The surface this binder covered was the edge of a β-sheet, together with the flanking loops and the end of a helix, on a DUF1273 family protein from Streptomycetaceae. The binder was a minibinder of 63 residues. All structures here, and every judgment of whether a mutation helped, hurt or preserved binding, were computed rather than measured.

Target sequence: MTTLAVTGHMDLTDESVPLVREALRSLLAGYSEDLIGVSCIAAGSDSIFAEEVTAAGGRLVVVVPSQDYRARKVKPEHAAVFDHLVETAVEVFTLPHETAGRSAYEAANAELLQRADRLVAVWDGLPPSGKGGGTADTVQDARAAGVPVDVVWPDGAARRG

Starting binder: LILSEPVPALYIDPRGNRYHVALEQLGPGRFRLTIPDIEEGTQRVFKLDQREADRAYRKYILN

Predicted structure:
């Protein structure tokens, strides 16, 4: 049984989505149905990963950063995907923060890393912004904790910015 | 295991920690176990098949 956590950019261009999906599909094909994927199911990378884990026959675990996250941070265009993935998950773990903020996101990323055998990072490779809680920060934390990182950034992938 | 309504229980683990669990049936062979941790403020919600629900019932409800 192998647990993969995901981190990655939310702001993928439309053209990047199928590229990232295919790259994740190829990565996950190396795992058996004993695969567990752990995601916060933010828009973009987190959700693509979660969908591909379940399509590969793996089990999904959702980490929700705060009690108000669904109501306050899940935008209408993401709500159907979010709710479907929560319904699909075998476990939903909600953190104690009342509101989503930097500390909630940092705690969620720590929870992902605590569970993970490996981190899958959908990441353009650029350094941390300094604000904390981002993709680059999570990769840095994973490496410091001895969690191996698989970087996924196929040719042609880009962020909106 | 067949449940007509949610079953709440107080589970005390071997270390003495207290959990107000709830087990409910969502349909044939489909169950949901909710385990809030009031002291930590976290919550775990699990989807269980029949076999898992039978084990959860013995562990959390009957014990």
């Amino acid at each position: 049984m192998t647990t993969l956590a995901v981190t990655g950019h939310m702001d993928l261009t439309d053209e990047s989505v199928p590229l990232v999906r295919e790259a994740l599909r190829s990565l996950l094909a190396g795992y058996s149905e004993d695969l567990i994927g752990v995601s916060c199911i933010a828009a973009g990378s987190d959700s693509i990963f979660a969908e591909e884990v379940t399509a590969a026959g793996g089990r999904l675990v959702v980490v929700v950063p705060s009690q108000d996250y669904r109501a306050r941070k899940v935008k209408p265009e993401h709500a159907a995907v979010f709710d479907h993935l929560v319904e699909t998950a075998v476990e939903v773990f909600t953190l104690p923060h009342e509101t989503a903020g930097r500390s909630a996101y940092e705690a969620a990323n720590a929870e992902l890393l605590q569970r993970a055998d490996r981190l899958v990072a959908v990441w353009d490779g650029l350094p941390p912004s300094g604000k904390g809680g981002g993709t680059a920060d999570t990769v840095q934390d994973a490496r410091a904790a001895g969690v191996p990182v698989d970087v996924v950034w196929p040719d042609g992938a880009a962020r909106r910015g | 295991l067949i449940l007509s309504e949610p079953v709440p229980a107080l589970y005390i683990d071997p270390r003495g920690n207290r959990y107000h669990v709830a087990l409910e049936q969502l349909g044939p062979g489909r169950f949901r176990l909710t385990i809030p941790d009031i002291e930590e403020g976290t919550q775990r919600v699990f989807k269980l098949d029949q076999r898992e629900a039978d084990r959860a019932y013995r562990k959390y409800i009957l014990n």

In the starting model, the binder's fourth strand lay along that edge and extended the sheet. Binder residues Q43, V45 and K47 made backbone hydrogen bonds with target T94, V92 and V90, respectively. Between them, binder T42 rested on target F93 and P96, binder R44 on target F93, and binder F46 on target E91. K47 also formed a salt bridge with target E87 and a hydrogen bond to its backbone.

## Step 1: Position 41

The predicted effect of G41→A was negative, so the starting design stayed. The glycine had grazed target Q67, T94, L95 and P96, and with alanine the binder could not be placed reliably. There may have been little room for a methyl group, or the strand may have needed backbone angles that favor glycine.

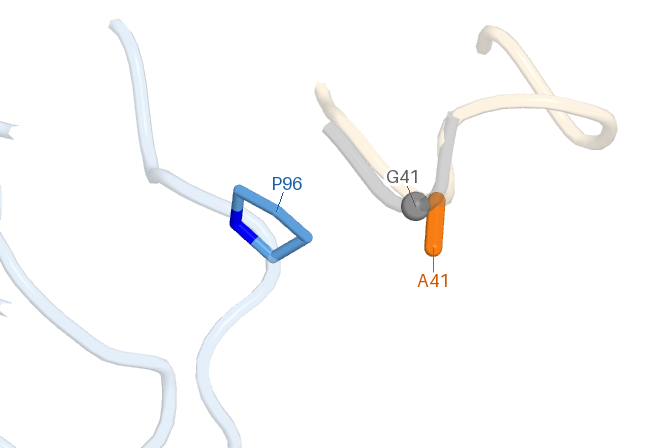
G41→A near target P96, with the old side chain in gray, the new one in orange and the target in blue. The close-ups each come from a single predicted structure, whose polar contacts are dashed; only those that persist from model to model count as bonds in the text.

## Step 2: Positions 42 and 46

T42→I/F46→Q came out behind in the prediction and was dropped. T42 had leaned on target F93 and P96, and F46 on target E91, but the variant had no dependable pose. Glutamine may have offered too little nonpolar surface, or isoleucine may have fitted poorly.

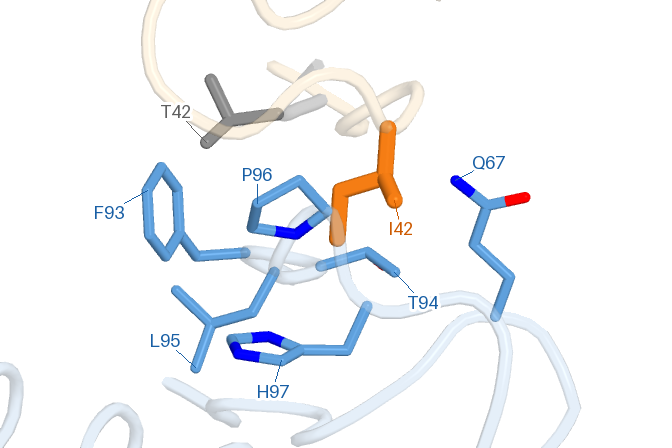
T42→I, overlaid on the earlier design's pose, with target Q67 and F93 through H97.

## Step 3: Positions 12, 40 and 46

I12→T/E40→K/F46→L was predicted to stabilize the complex and became the best design so far. Leucine took over the packing against target E91, while binder T42 lost its packing on target P96. Position 12 had no lasting target contact, and loop position 40 only brushed target P96 with either charge. An aromatic ring was evidently dispensable at 46, but the contacts did not reveal which mutation helped.

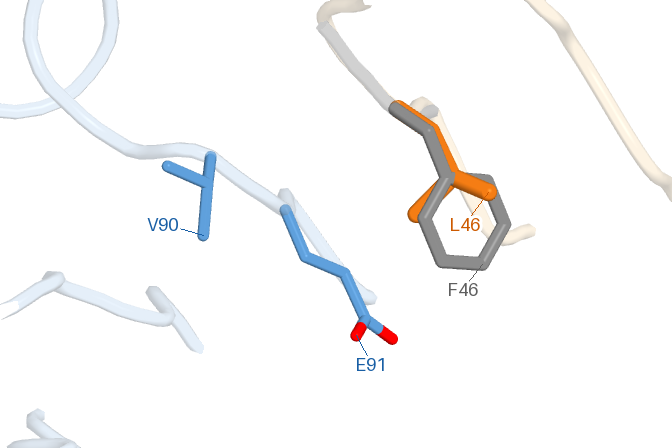
F46→L beside target V90 and E91.

## Step 4: Positions 44, 45 and 46

With R44→A/V45→S/L46→V, predicted binding was weaker, and the variant was discarded. In the best design so far, R44 lay against target F93 and formed a salt bridge with target E91, despite the nearby positive charge of target R115. V45 paired with target V92, and L46 covered target E91. No convincing complex remained after mutation, perhaps because alanine and valine lacked the reach, and serine favors strands less than valine does.

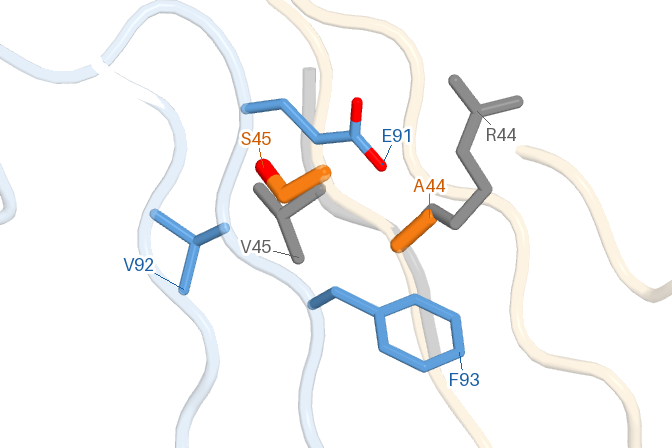
R44→A/V45→S with target E91, V92 and F93.

## Step 5: Positions 41, 44 and 47

G41→N/R44→K/K47→R was predicted to diminish binding and was not kept. R44 and K47 had formed salt bridges with target E91 and E87, and although both charges survived, the binder's placement became uncertain. Side-chain shape might have mattered as well as charge, but losing G41 could have been enough, as in step 1.

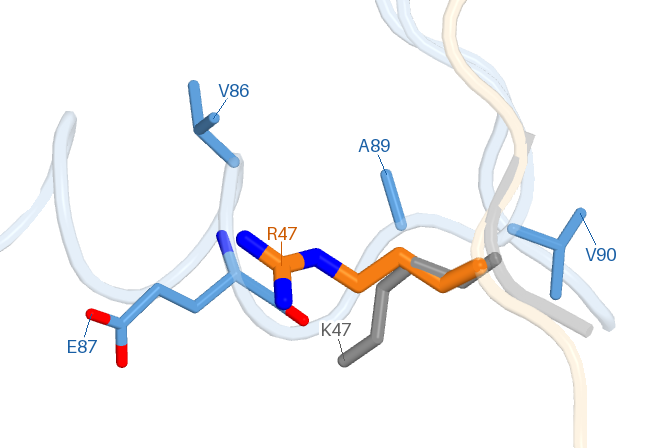
K47→R with target V86, E87, A89 and V90.

## Step 6: Positions 9 and 43

A9→S/Q43→E came out ahead in the prediction and was carried forward. Glutamate kept glutamine's main-chain hydrogen bond to target T94, a bond that needs no particular side chain. Position 9, in the binder's first strand, made no persistent target contact before or after, so the contacts left the gain unexplained.

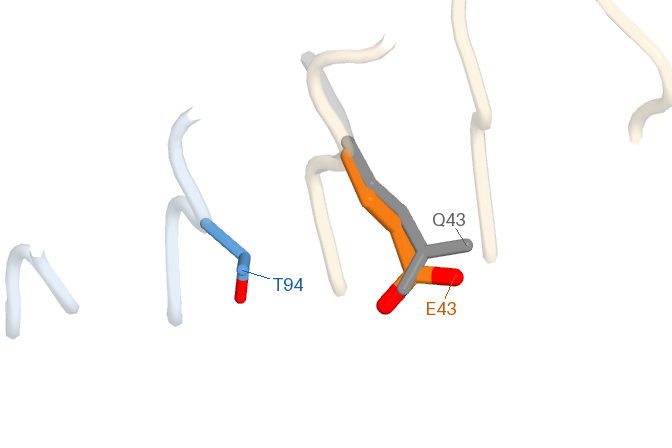
Q43→E opposite target T94.

## Step 7: Position 20

H20→R made predicted binding stronger and was adopted. Neither residue, on the binder's second strand, engaged the target consistently. An effect on the binder's fold or on long-range electrostatics was possible, but no contact showed it.

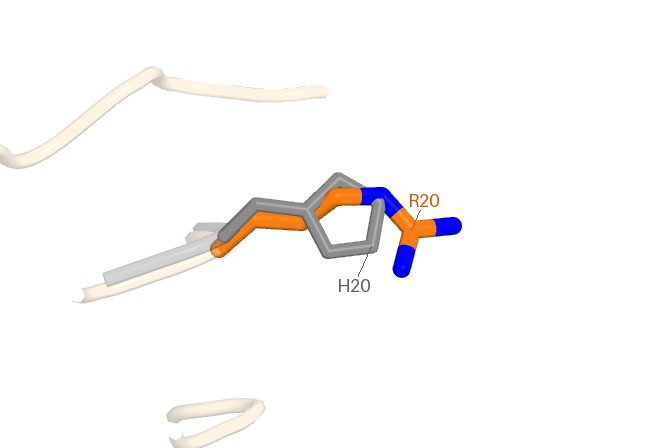
H20→R, with no target residue close enough to draw.

## Step 8: Position 40

K40→P had a strongly negative predicted effect, and lysine stayed. It had only skimmed target P96, yet the proline variant found no reliable pose. Proline restricts the backbone and lacks an amide hydrogen, so it may have distorted the loop leading into the pairing strand.

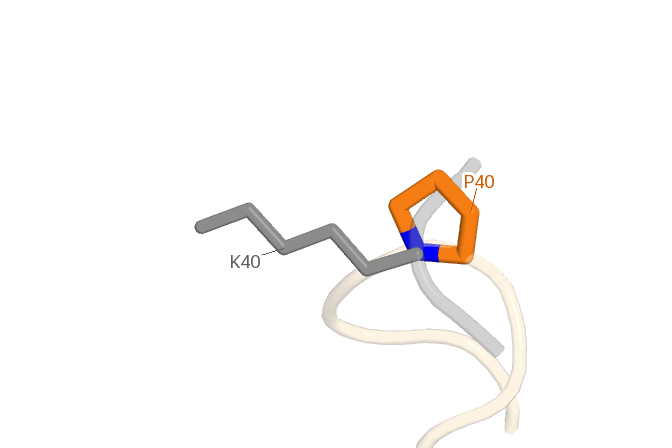
K40→P, with no target residue within drawing range.

## Step 9: Position 36

P36→F was predicted to boost binding and joined the best design so far. This site on the binder's third strand had no stable target contact with either residue. Proline interrupts a sheet's hydrogen bonding whereas phenylalanine suits strands, so the mutation may have steadied the sheet behind the interface.

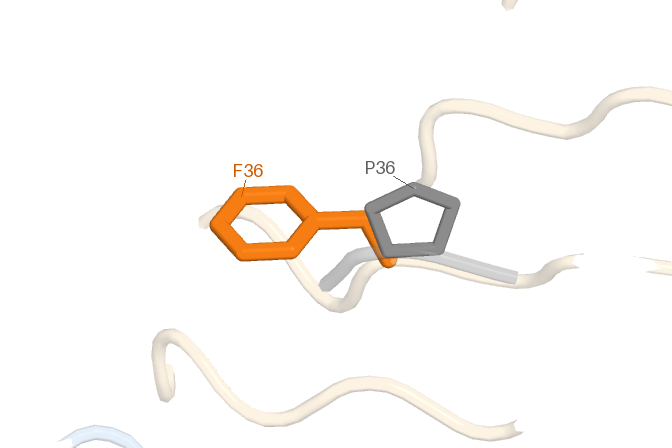
P36→F, with no target residue near enough to appear.

## Step 10: Positions 40, 45 and 46

K40→L/V45→A/L46→A fell far behind in the prediction and was set aside. Position 40 still grazed target P96, and A45 retained the backbone bond to target V92. A46, however, only brushed target V90 and E91, where leucine had packed against E91. Binder R44 settled onto target E91 and away from target R115, without making up the loss. Reduced packing at 46 and a weaker strand preference at 45 were both plausible causes.

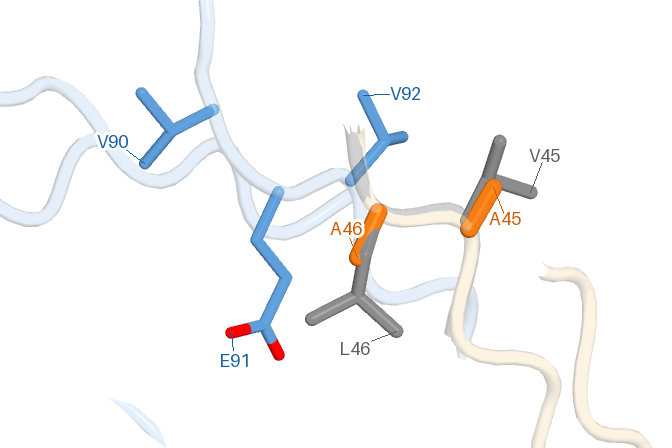
V45→A/L46→A with target V90, E91 and V92.

## Step 11: Positions 43, 46 and 47

E43→M/L46→Y/K47→E was predicted to destabilize the complex severely and was dropped. The old residues had engaged target T94, E91, V90 and E87, and the variant gave no trustworthy pose. The charge reversal at 47 was my main suspect, since it would put an acid beside target E87, but the other mutations could have contributed.

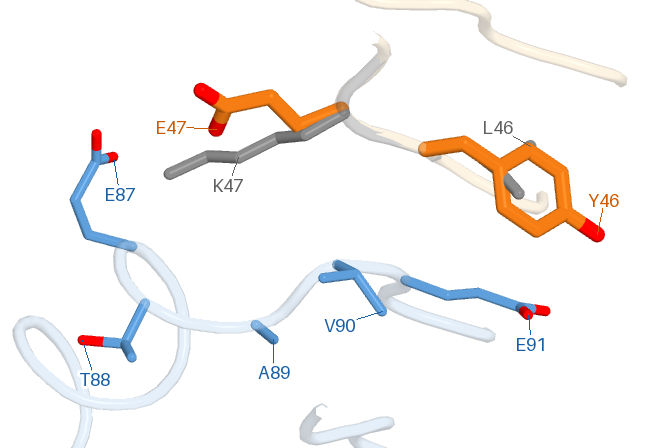
L46→Y/K47→E, overlaid on the earlier design's pose, with target E87 through E91.

## Step 12: Positions 40, 42 and 45

For K40→R/T42→I/V45→E, predicted binding was much weaker, and nothing was retained. Beforehand, K40 had lightly touched target P96, T42 had nestled against target F93, L95 and P96, and V45 had paired with target V92. Afterward the binding mode was unresolved. Glutamate is a poorer strand former than valine, and isoleucine at 42 had also featured in step 2, though neither was tested alone.

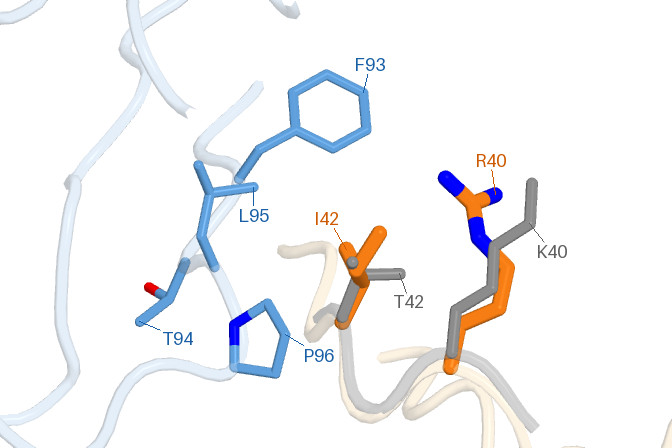
K40→R/T42→I with target F93, T94, L95 and P96.

## Step 13: Position 54

D54→E left predicted binding essentially unchanged, so the best design so far kept aspartate. The mutation preserved the charge at a site in the binder's helix where neither residue had a lasting target contact, which fitted the neutral result.

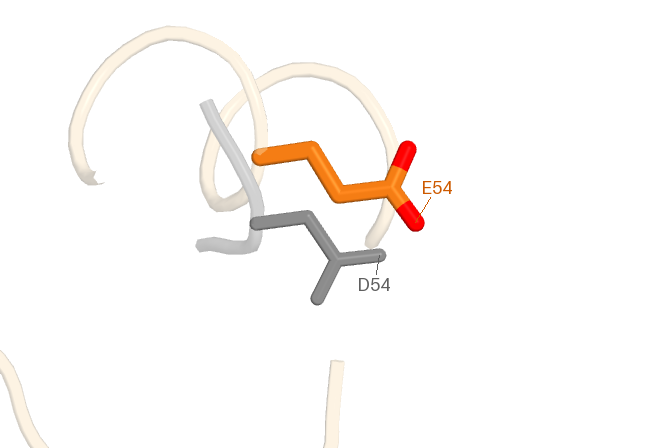
D54→E, with no target residue close enough to show.

## Step 14: Positions 43, 54 and 63

The predicted effect of E43→R/D54→E/N63→Q was positive, and all three mutations were carried forward. Arginine kept the backbone bond to target T94, while positions 54 and 63 remained without regular target contacts. D54→E had been neutral alone, which pointed toward 43 or 63, but no new contact at these sites accounted for the gain.

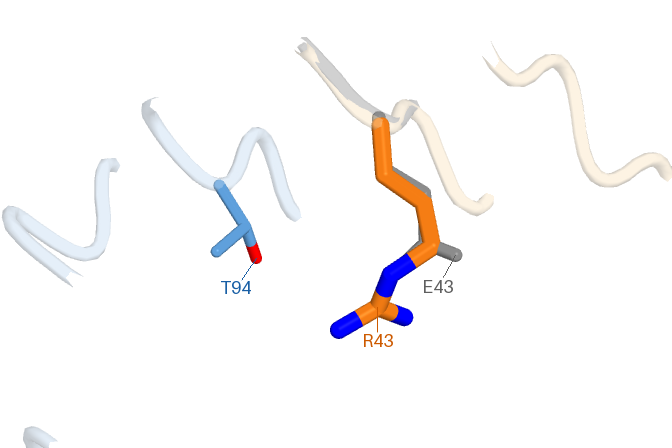
E43→R opposite target T94.

## Step 15: Positions 40, 46 and 47

K40→M/L46→F/K47→Y was predicted to diminish binding sharply and was rejected. Methionine still skimmed target P96, and phenylalanine still lay on target E91. Tyrosine, though, lost lysine's salt bridge and hydrogen bond to target E87 and the backbone pairing with target V90, leaving only glancing contacts with target V86, A89, V90 and V92. Loosening this end of the strand was the likeliest cause.

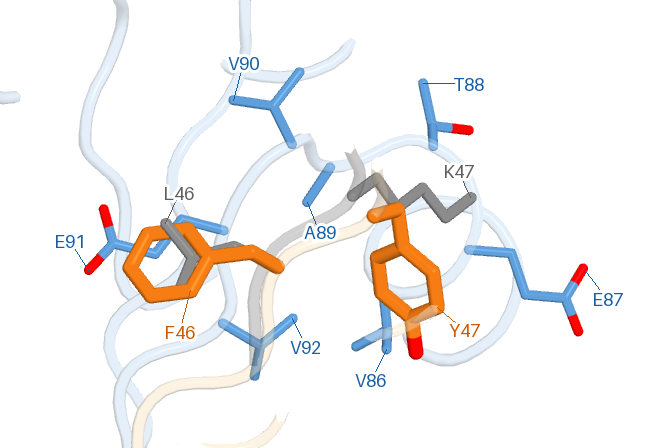
L46→F/K47→Y with target V86 through V92.

## Step 16: Position 46

L46→M came out about level in the prediction, and leucine stayed. Methionine packed against target E91 as leucine had, suggesting that either nonpolar side chain could cover the aliphatic part of that glutamate.

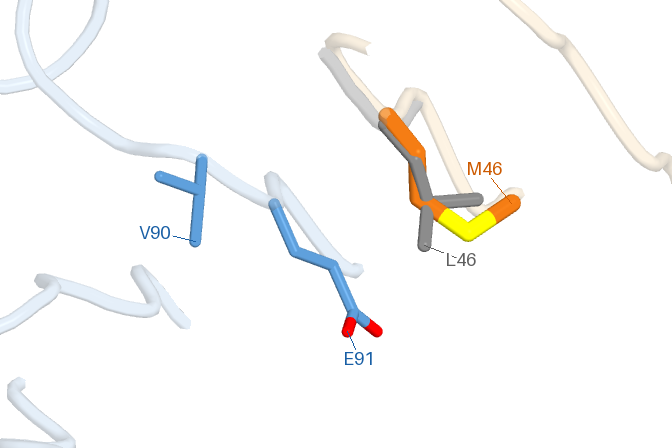
L46→M beside target V90 and E91.

## Step 17: Positions 42, 43 and 46

T42→L/R43→T/L46→I gave far weaker predicted binding and was not adopted. Leucine at 42 reached target L95 and P96 in addition to F93, T43 kept the backbone bond to target T94, and I46 still rested on target E91. The contacts did not explain the loss, and broader packing was clearly no guarantee of a better prediction.

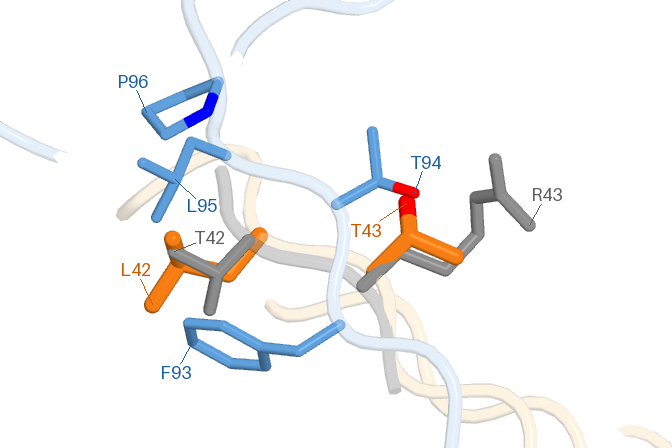
T42→L/R43→T with target F93, T94, L95 and P96.

## The resulting design

The best design overall came from step 14: LILSEPVPSLYTDPRGNRYRVALEQLGPGRFRLTIFDIEKGTRRVLKLDQREAERAYRKYILQ

It carried A9→S/I12→T/H20→R/P36→F/E40→K/Q43→R/F46→L/D54→E/N63→Q, and its predicted binding was far stronger than that of the starting design. Its interface was modelled with confidence, still centered on the fourth strand, and included a salt bridge from E52 in the binder's helix to target R59.

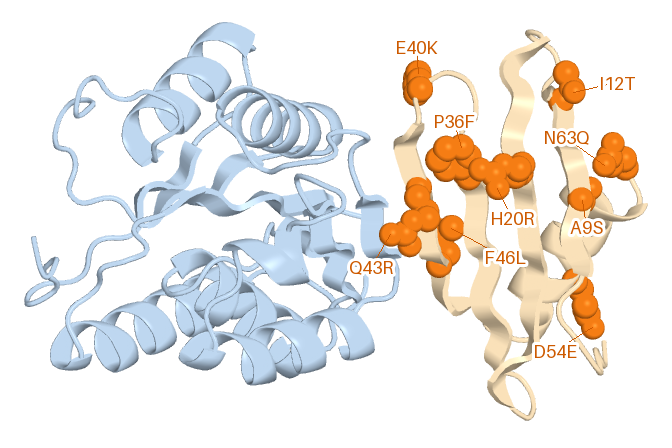
The whole final complex, with the target in pale blue, the binder in pale orange and side chains that differ from the start as orange spheres.

## What this target wanted

The predictions favored a binder strand, here positions 42 to 47, whose backbone paired with target T94, V92 and V90. They favored threonine at 42 against target F93, arginine at 44 spanning target F93 and E91, strand-forming valine at 45, leucine or methionine at 46 over target E91, and lysine at 47 engaging target E87. The preferences at 42, 44, 45 and 47 were inferred from combined mutations only. Position 43 worked through its backbone and accommodated glutamine, glutamate or arginine. Away from the interface, the predictions also favored arginine at 20 and phenylalanine in place of proline at 36.

The clearest things to avoid, by prediction, were proline at 40 and replacing the glycine at 41, even with alanine. Combinations that enlarged 42, replaced valine at 45, put a small, polar or β-branched residue at 46, or gave up R44 or K47 also came out behind.